The target is a YlxR family protein from Thermus: MKHVPIRMCVACRRRRPKGELLRILLTADGFQLDPSGKLPGRGAYVCPDSPECWQEKKLRRFAGSRAKALSEALIALLGGMDGQSTHLPAG

The starting binder is a nanobody, numbered sequentially rather than by an antibody scheme: QVQLQESGGGSVQAGGSLKLSCAASGRTVEIWQVGWFRQAPGQDREFVATIFGGSGTIYADSVKGRFTISRDNAKNTGYLQMNSLKPEDTAVYYCAAVVVDPRNGSVTFKYWGQGTQVTVSS

Backbone model:
């Protein structure tokens, strides 16, 4: 029987299979988005399909003072790819 | 630099099928997420489907049960199988992808393709 690792989104706290989540590392200087999962260290996870999970407010407990920058990076990377928007940016 | 190239568009009669491809080329990258979008003349671009992570998928309600998104990581290519096509599916279809450099692991970029025309005749 194959084991499917389960992780919790740091924003909404829902539990999902690890492969459905985007991995994030906090670093000394900021954060790294780690979609491949290859970076060393303990990762945290966020829903890549739920824009509510990218709000600065929802990320503050995990990221502290970096929450605004993390929110902006998630929106820039994932925005418009998530199935939740009715219209897409031009570029 | 990475480019996305859509292919597989064309003309088909209602009820027919087409399979779109979105291939990433340029420097060595891995696709983490592929999205398909479409734009009909005079309309805003709309979401069609996305595949992300290991197996996550989302479809617009208008295509559920008819379209299947998939990908082949070995070929760095995403696919959109479109079955039971209707005239209202007529549009330019765009792919977008989130990619990673497999050597860096953490470097990610979002790229857009140029679009491929799909025309469904009644």
């Amino acid at each position: 029987m194959k084991h499917v690792p389960i992780r919790m989104c740091v924003a909404c706290r829902r539990r999902r299979p690890k492969g459905e989540l985007l991995r994030i590392l906090l670093t000394a200087d900021g954060f790294q988005l780690d979609p491949s999962g290859k970076l060393p260290g303990r990762g945290a996870y966020v829903c890549p399909d739920s824009p509510e999970c990218w709000q600065e407010k929802k990320l503050r407990r995990f990221a502290g003072s970096r929450a605004k920058a993390l929110s902006e990076a998630l929106i820039a990377l994932l925005g418009g790819m998530d199935g939740q928007s009715t219209h897409l940016p031009a570029g | 630099q990475v480019q996305l190239q859509e292919s597989g568009g064309g003309s088909v009669q209602a009820g027919g099928s087409l399979k779109l491809s979105c291939a990433a080329s340029g420097r060595t990258v891995e696709i983490w997420q592929v999205g398909w979008f479409r734009q009909a003349p005079g309309q805003d671009r709309e979401f069609v489907a996305t595949i992300f992570g290991g197996s996550g998928t989302i479809y617009a309600d208008s295509v559920k049960g008819r379209f299947t998104i998939s990908r082949d990581n070995a070929k760095n290519t995403g696919y959109l199988q479109m079955n039971s096509l209707k005239p209202e599916d007529t549009a330019v279809y765009y792919c977008a992808a989130v990619v990673v450099d497999p050597r860096n692991g953490s470097v990610t970029f979002k790229y857009w393709g140029q679009g491929t025309q799909v025309t469904v005749s009644s």

All structures here, and all verdicts on whether a substitution strengthens, weakens or maintains binding, are computed rather than measured.

## Step 1: G54->E

In the binder's CDR2, G54 forms a backbone-to-backbone hydrogen bond with target G19. What does G54->E do?

The variant ranks higher and becomes the current lead. E54 keeps the bond and also rests against target G19, while binder S55 gains its own backbone bond to that residue. The benefit probably comes from a closer local fit, since no salt bridge appears.

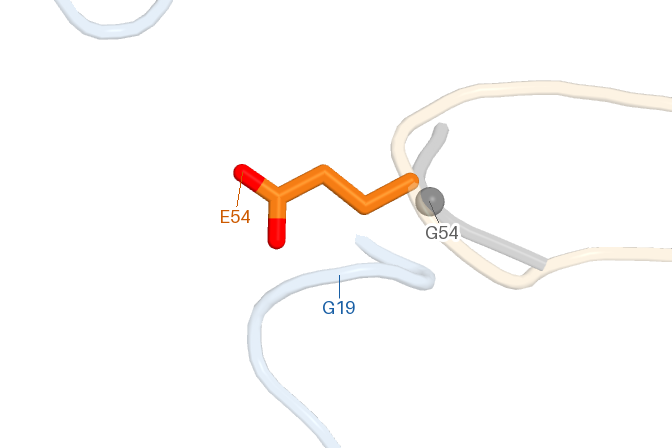
G54->E beside target G19, with the old residue in gray, the new side chain in orange and the target in blue. The close-ups each come from a single predicted structure, whose polar contacts are dashed; the text counts only contacts that most of the models share.

## Step 2: Q33->Y

Q33 in CDR1 lies against target M81 and hydrogen-bonds to its backbone. How does Q33->Y fare?

Predicted affinity falls, so Q33 stays. Tyrosine makes the same kinds of contact with M81, which leaves the drop unexplained, although the ring may be too bulky here.

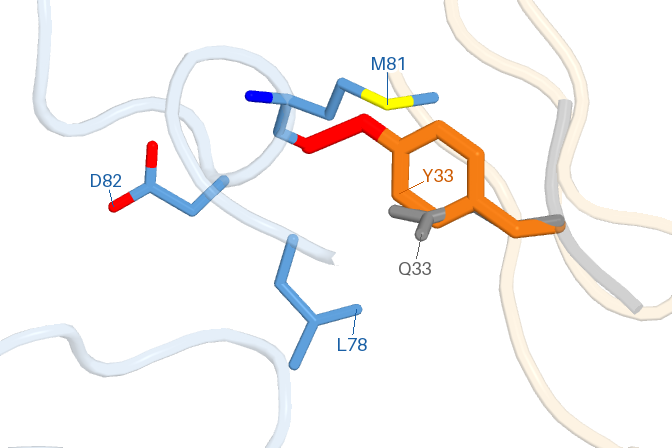
Q33->Y with target L78, M81 and D82.

## Step 3: G35->N + I58->Y

G35 in CDR1 grazes target M81, and I58 in CDR2 rests on target D49. What follows from G35->N + I58->Y?

The pair ranks lower and is dropped. N35 still only grazes M81, and Y58 scarcely reaches D49. Binder E30 also loses its salt bridge to target K38, and binder Q33 lets go of M81. These losses plausibly explain the result, but neither substitution can be singled out.

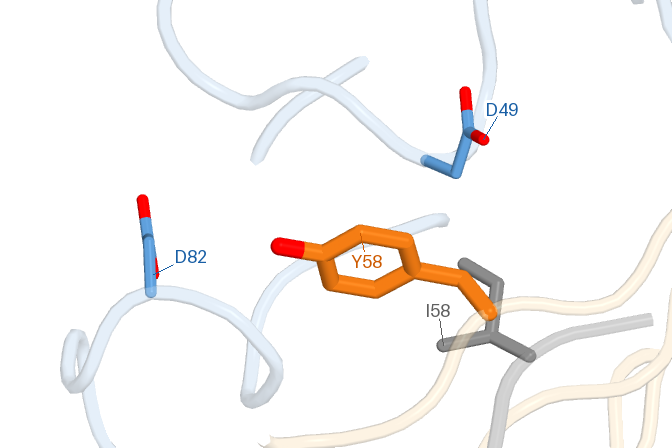
I58->Y with target D49 and D82.

## Step 4: F52->K

The ring of F52 in CDR2 lies against target E20, P48 and D49. What is the effect of F52->K?

The variant is a far poorer predicted binder and is discarded. It cannot be placed reliably on the target, so its contacts are unknown. Lysine might seem to suit the acidic neighbors, but a flexible, charged chain probably cannot replace the ring's broad surface.

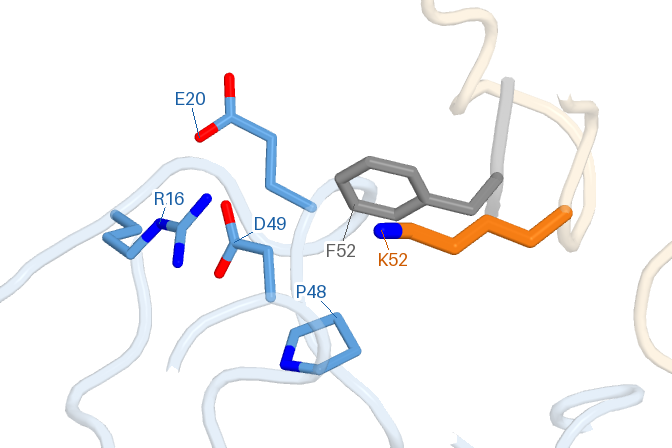
F52->K with target R16, E20, P48 and D49.

## Step 5: F52->R + S55->N

In CDR2, F52 touches target E20, P48 and D49, while S55 bonds to the backbone of target G19. How does F52->R + S55->N compare?

It is predicted to diminish binding, and the current lead stands. R52 keeps P48 and forms a salt bridge with D49, but leaves E20. N55 has no lasting contact, and binder E54 and I58 lose their target partners. The salt bridge apparently cannot offset the combined loosening of CDR2.

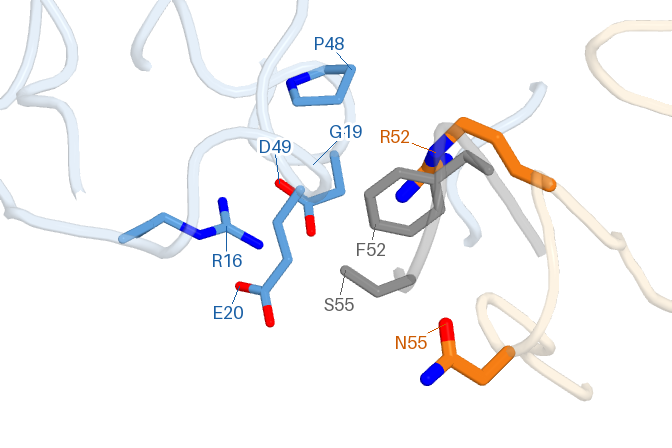
F52->R + S55->N with target R16, G19, E20, P48 and D49.

## Step 6: E54->W

Binder E54 sits against target G19, their backbones hydrogen-bonded. What happens with E54->W?

The design ranks lower, so E54 remains. W54 preserves the backbone bond but not the close fit against G19, and binder S55 loses its bond there. Binder F37 and W112 gain contact with target L88, but the large indole may seat CDR2 less well.

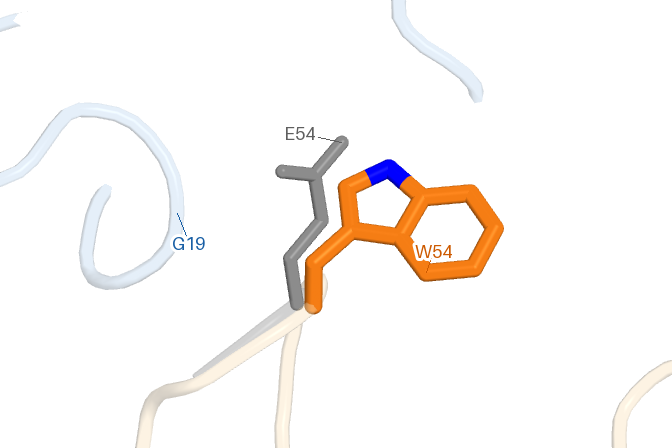
E54->W with target G19.

## Step 7: G56->A

G56 in CDR2 only brushes target G19 and E20. What does adding a methyl group through G56->A do?

Predicted affinity rises, and A56 joins the current lead. Alanine settles against E20, probably filling space that glycine leaves empty. The gain comes even though binder S55 loses its backbone bond to G19.

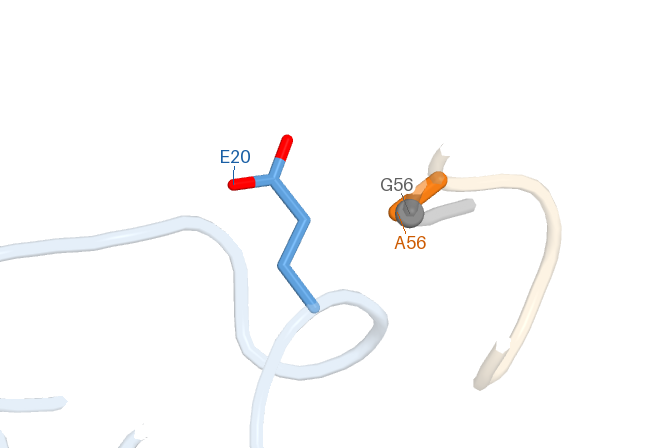
G56->A with target E20.

## Step 8: A56->Y + V98->W

Binder A56 touches target E20, and V98 in CDR3 nestles against target L77 and M81. How does A56->Y + V98->W fare?

It ranks far lower, and neither substitution is kept. No trustworthy complex emerges. Tryptophan may overfill the hydrophobic space beside L77 and M81, but this step alone cannot separate the two changes.

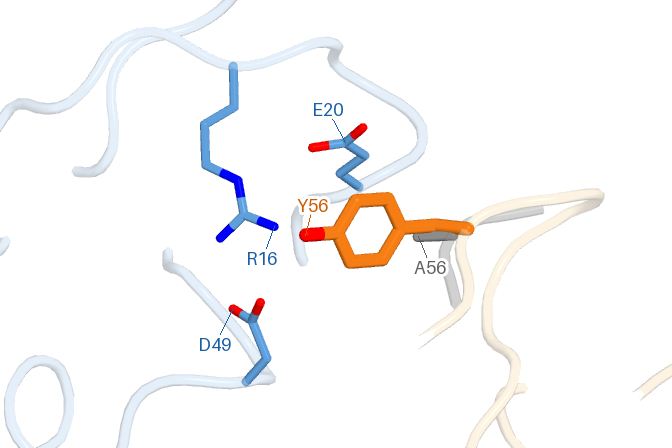
A56->Y, overlaid on the earlier design's pose, with target R16, E20 and D49.

## Step 9: Q33->A

Binder Q33 contacts target M81 and hydrogen-bonds to its backbone. What comes of Q33->A?

It is predicted to boost binding and is carried forward. A33 hardly reaches M81, but binder F52 now meets target L78 and M81, and binder I58 meets target D82. The smaller side chain seems to let its neighbors close in, outweighing the lost hydrogen bond.

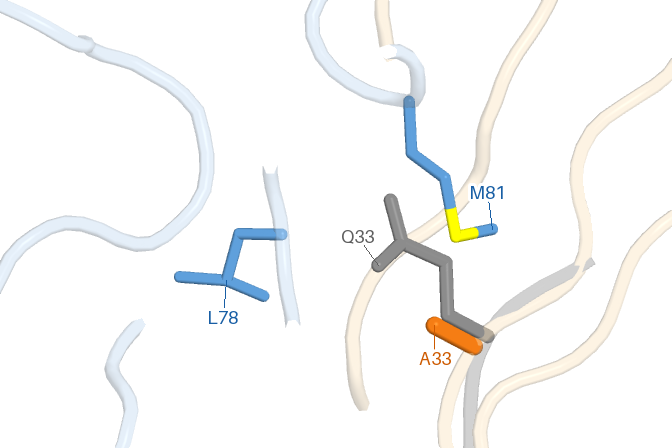
Q33->A with target L78 and M81.

## Step 10: E54->N

E54 in CDR2 still leans on target G19 and shares a backbone hydrogen bond with it. What does E54->N change?

Predicted affinity falls sharply, so glutamate stays. The variant has no dependable placement on the target. Glutamate's length or charge may help at this stage, but its modest contacts do not explain so large a drop.

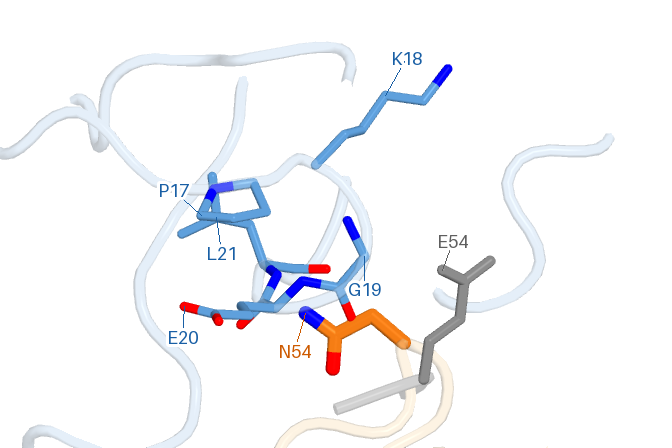
E54->N, overlaid on the earlier design's pose, with target P17, K18, G19, E20 and L21.

## Step 11: V107->A

V107 in CDR3 makes only glancing contact with target L33. Where does V107->A rank?

It ranks far lower and is set aside. The binder shifts, leaving A107 faintly touching target A76 and L77. Binder F109 gains target M81, but binder K110 loses its bond to the A76 backbone and its contact with L77, and binder E54 no longer rests on target G19. Valine may therefore support the shape of CDR3.

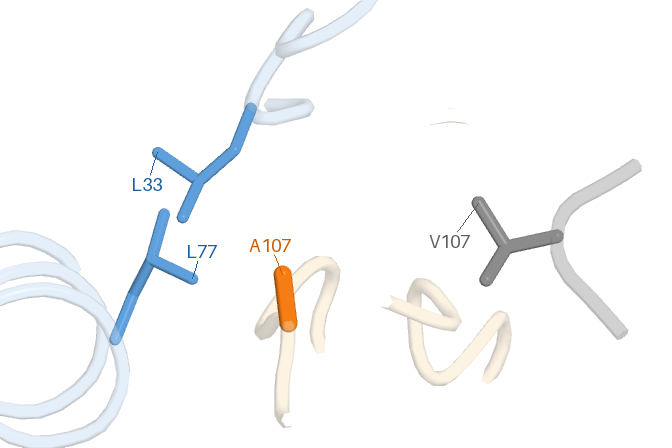
V107->A with target L33 and L77, the old binder overlaid on the new pose.

## Step 12: A56->Y + V98->I

In the current lead, A56 touches target E20 and V98 touches target L77. What results from A56->Y + V98->I?

The variant is a better predicted binder, and both substitutions are kept. Y56 lies against target E20 and D49 and hydrogen-bonds to target R16 and D49, while I98 reaches both L77 and M81 of the target. Binder D44 gains target H87, although binder F52 loses target L78 and binder E54 leaves target G19.

Tyrosine plausibly suits the charged patch and isoleucine the hydrophobic one, but their shares of the gain are unknown. Since Y56 is accommodated here, W98 becomes the likelier cause of the drop in step 8.

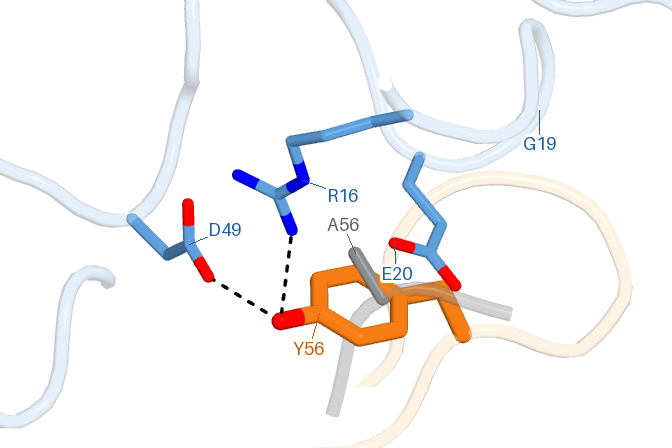
A56->Y with target R16, G19, E20 and D49.

## Step 13: Y56->R

Binder Y56 rests on target E20 and D49 and hydrogen-bonds to target R16 and D49. How does Y56->R compare?

Predicted affinity falls, and Y56 stays. Arginine still touches both acidic residues and forms a salt bridge with D49, but it brings a positive charge close to R16. Repulsion probably offsets the attraction, whereas tyrosine's neutral hydroxyl can partner either charge. Framework D44 and R45 also lose target H87 and L88, respectively.

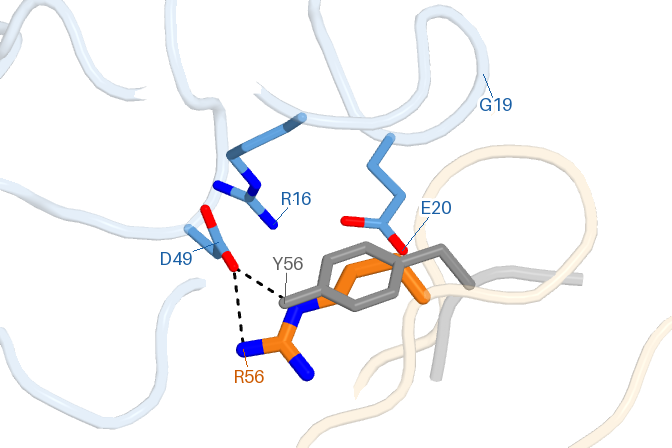
Y56->R with target R16, G19, E20 and D49.

## Step 14: G35->S + Y56->V

Binder G35 skims target M81, while binder Y56 engages target R16, E20 and D49. What does G35->S + Y56->V do?

The pair ranks lower and is not adopted. S35 now presses on M81, while framework F37 loses target G80 and M81. V56 keeps touching E20 and D49 but has no hydroxyl for hydrogen bonding. The missing bonds, the disturbance around F37, or both could be responsible.

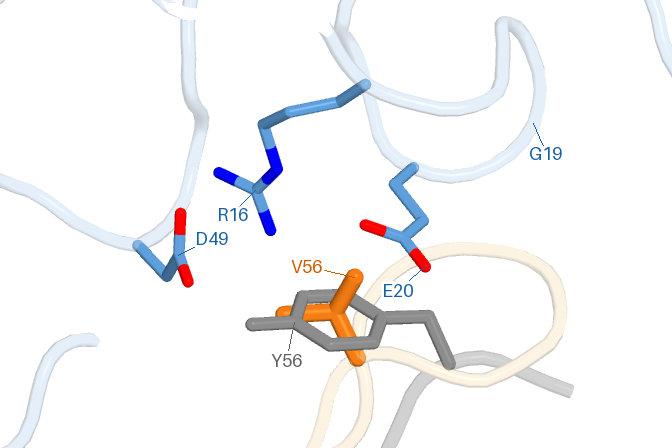
Y56->V with target R16, G19, E20 and D49.

## Step 15: V34->R + V100->G

V34 in CDR1 lightly contacts target M81, and V100 in CDR3 sits against target P35. What is the effect of V34->R + V100->G?

It is predicted to diminish binding greatly, so both valines remain. No reliable bound arrangement is found. Glycine would remove a hydrophobic contact with P35, and arginine may disrupt the nanobody's own packing, but the two effects are not isolated.

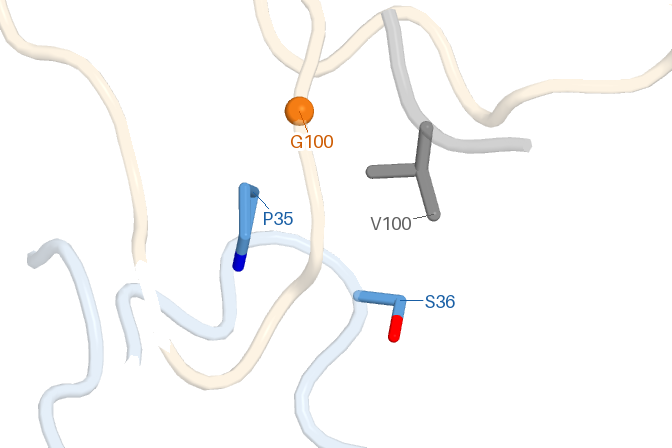
V100->G, overlaid on the earlier design's pose, with target P35 and S36.

## Step 16: Y56->G + V107->A

Binder Y56 spans target R16, E20 and D49, whereas binder V107 now has no persistent target contact. How does Y56->G + V107->A fare?

This is a poorer predicted binder, leaving the current lead unchanged. G56 merely brushes target G19 and E20, and A107 finds no stable partner. Binder E54 regains G19 and binder I58 regains D49, apparently too little to compensate. Losing tyrosine is a likely cost, though step 11 suggests that A107 may contribute.

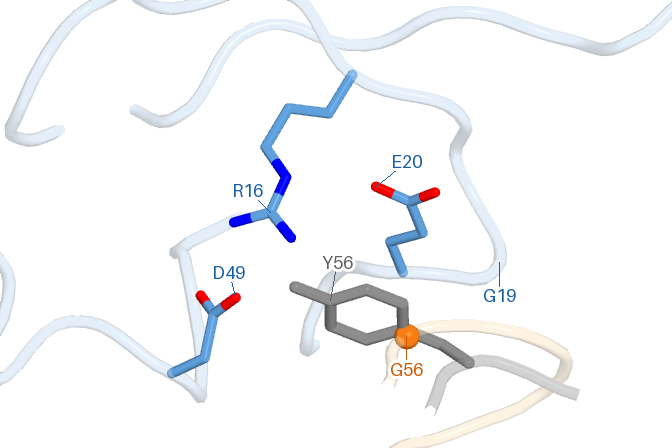
Y56->G with target R16, G19, E20 and D49.

## Step 17: F52->I

F52 in CDR2 now contacts target P48, D49 and M81. What happens with F52->I?

The design ranks lower, so F52 is retained. Isoleucine touches only P48, suggesting that hydrophobicity without the ring's reach is not enough. Elsewhere, binder D44 loses target H87 and binder W112 gains target G91.

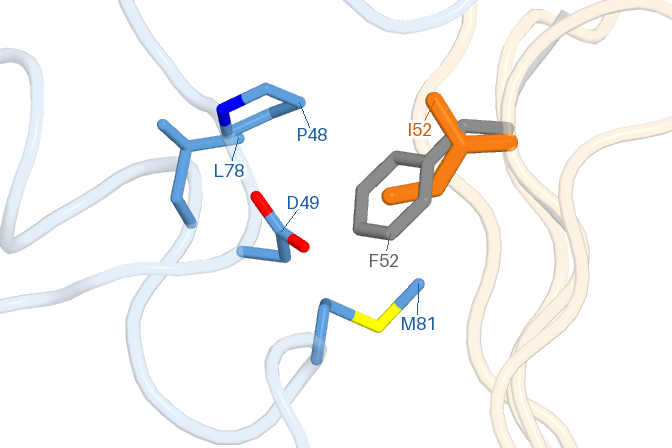
F52->I with target P48, D49, L78 and M81.

## Step 18: I98->Y

I98 in CDR3 fits against target L77 and M81. What follows from I98->Y?

Predicted affinity falls steeply, and I98 stays. The modelled complex is too uncertain to reveal contacts. Together with step 8, this suggests a space that admits valine or isoleucine but is too tight for a large aromatic side chain.

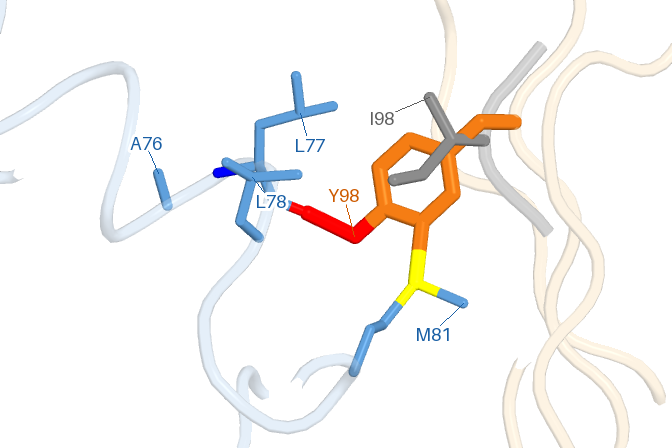
I98->Y with target A76, L77, L78 and M81.

## Step 19: F52->L

Binder F52 lies across target P48, D49 and M81. Where does F52->L rank?

It ranks far lower, and phenylalanine remains. Like isoleucine, leucine keeps only P48, which again points to a need for the flat ring. The contacts do not explain why leucine costs more.

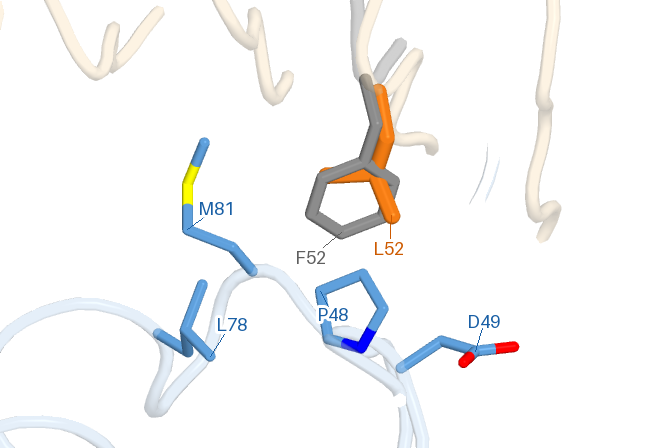
F52->L with target P48, D49, L78 and M81.

## What the predictions favor

The best design overall comes from step 12 and ranks far higher than the start. It carries Q33->A + G54->E + G56->Y + V98->I: QVQLQESGGGSVQAGGSLKLSCAASGRTVEIWAVGWFRQAPGQDREFVATIFGESYTIYADSVKGRFTISRDNAKNTGYLQMNSLKPEDTAVYYCAAIVVDPRNGSVTFKYWGQGTQVTVSS

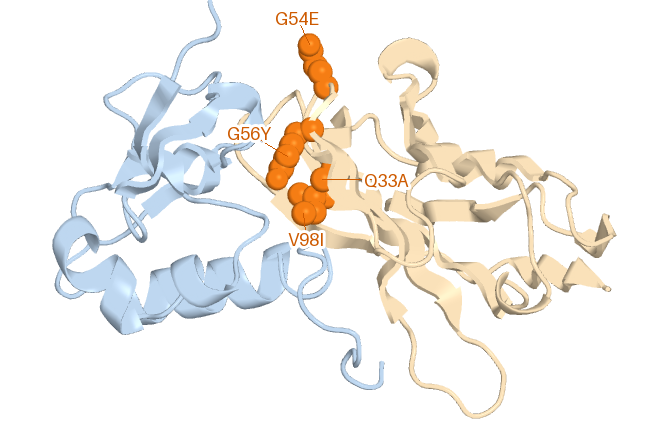
The final complex, with the target in pale blue, the binder in pale orange and side chains that differ from the start as orange spheres.

The predictions favor well-fitted hydrophobic side chains on the target's nonpolar surface. Binder W32 covers target L22, P35, P48 and L78, and phenylalanine at binder position 52 spans target P48, D49 and M81, outranking every replacement tried. A branched aliphatic residue at binder position 98 suits target L77 and M81, while a small one at 33 seems to leave room for its neighbors. Binder V100 and T108 rest on target P35.

Polar contacts complete the modelled interface. Tyrosine at binder position 56 links the oppositely charged target R16 and D49. Binder K110 bonds to the backbone of target A76, L77 and G79, and binder T50 to that of target M81. Framework F37, D44, R45 and F47 hold the target loop from G80 to L88, though these, like binder W32, T50, T108 and K110, are never varied.

In the binder, the predictions argue against large aromatics at 33 or 98, positive or aliphatic residues at 52, and arginine at 56, even when a salt bridge forms. They also favor keeping E54 and V107: neither has a lasting target contact in the final design, yet replacing either lowers predicted affinity in earlier leads.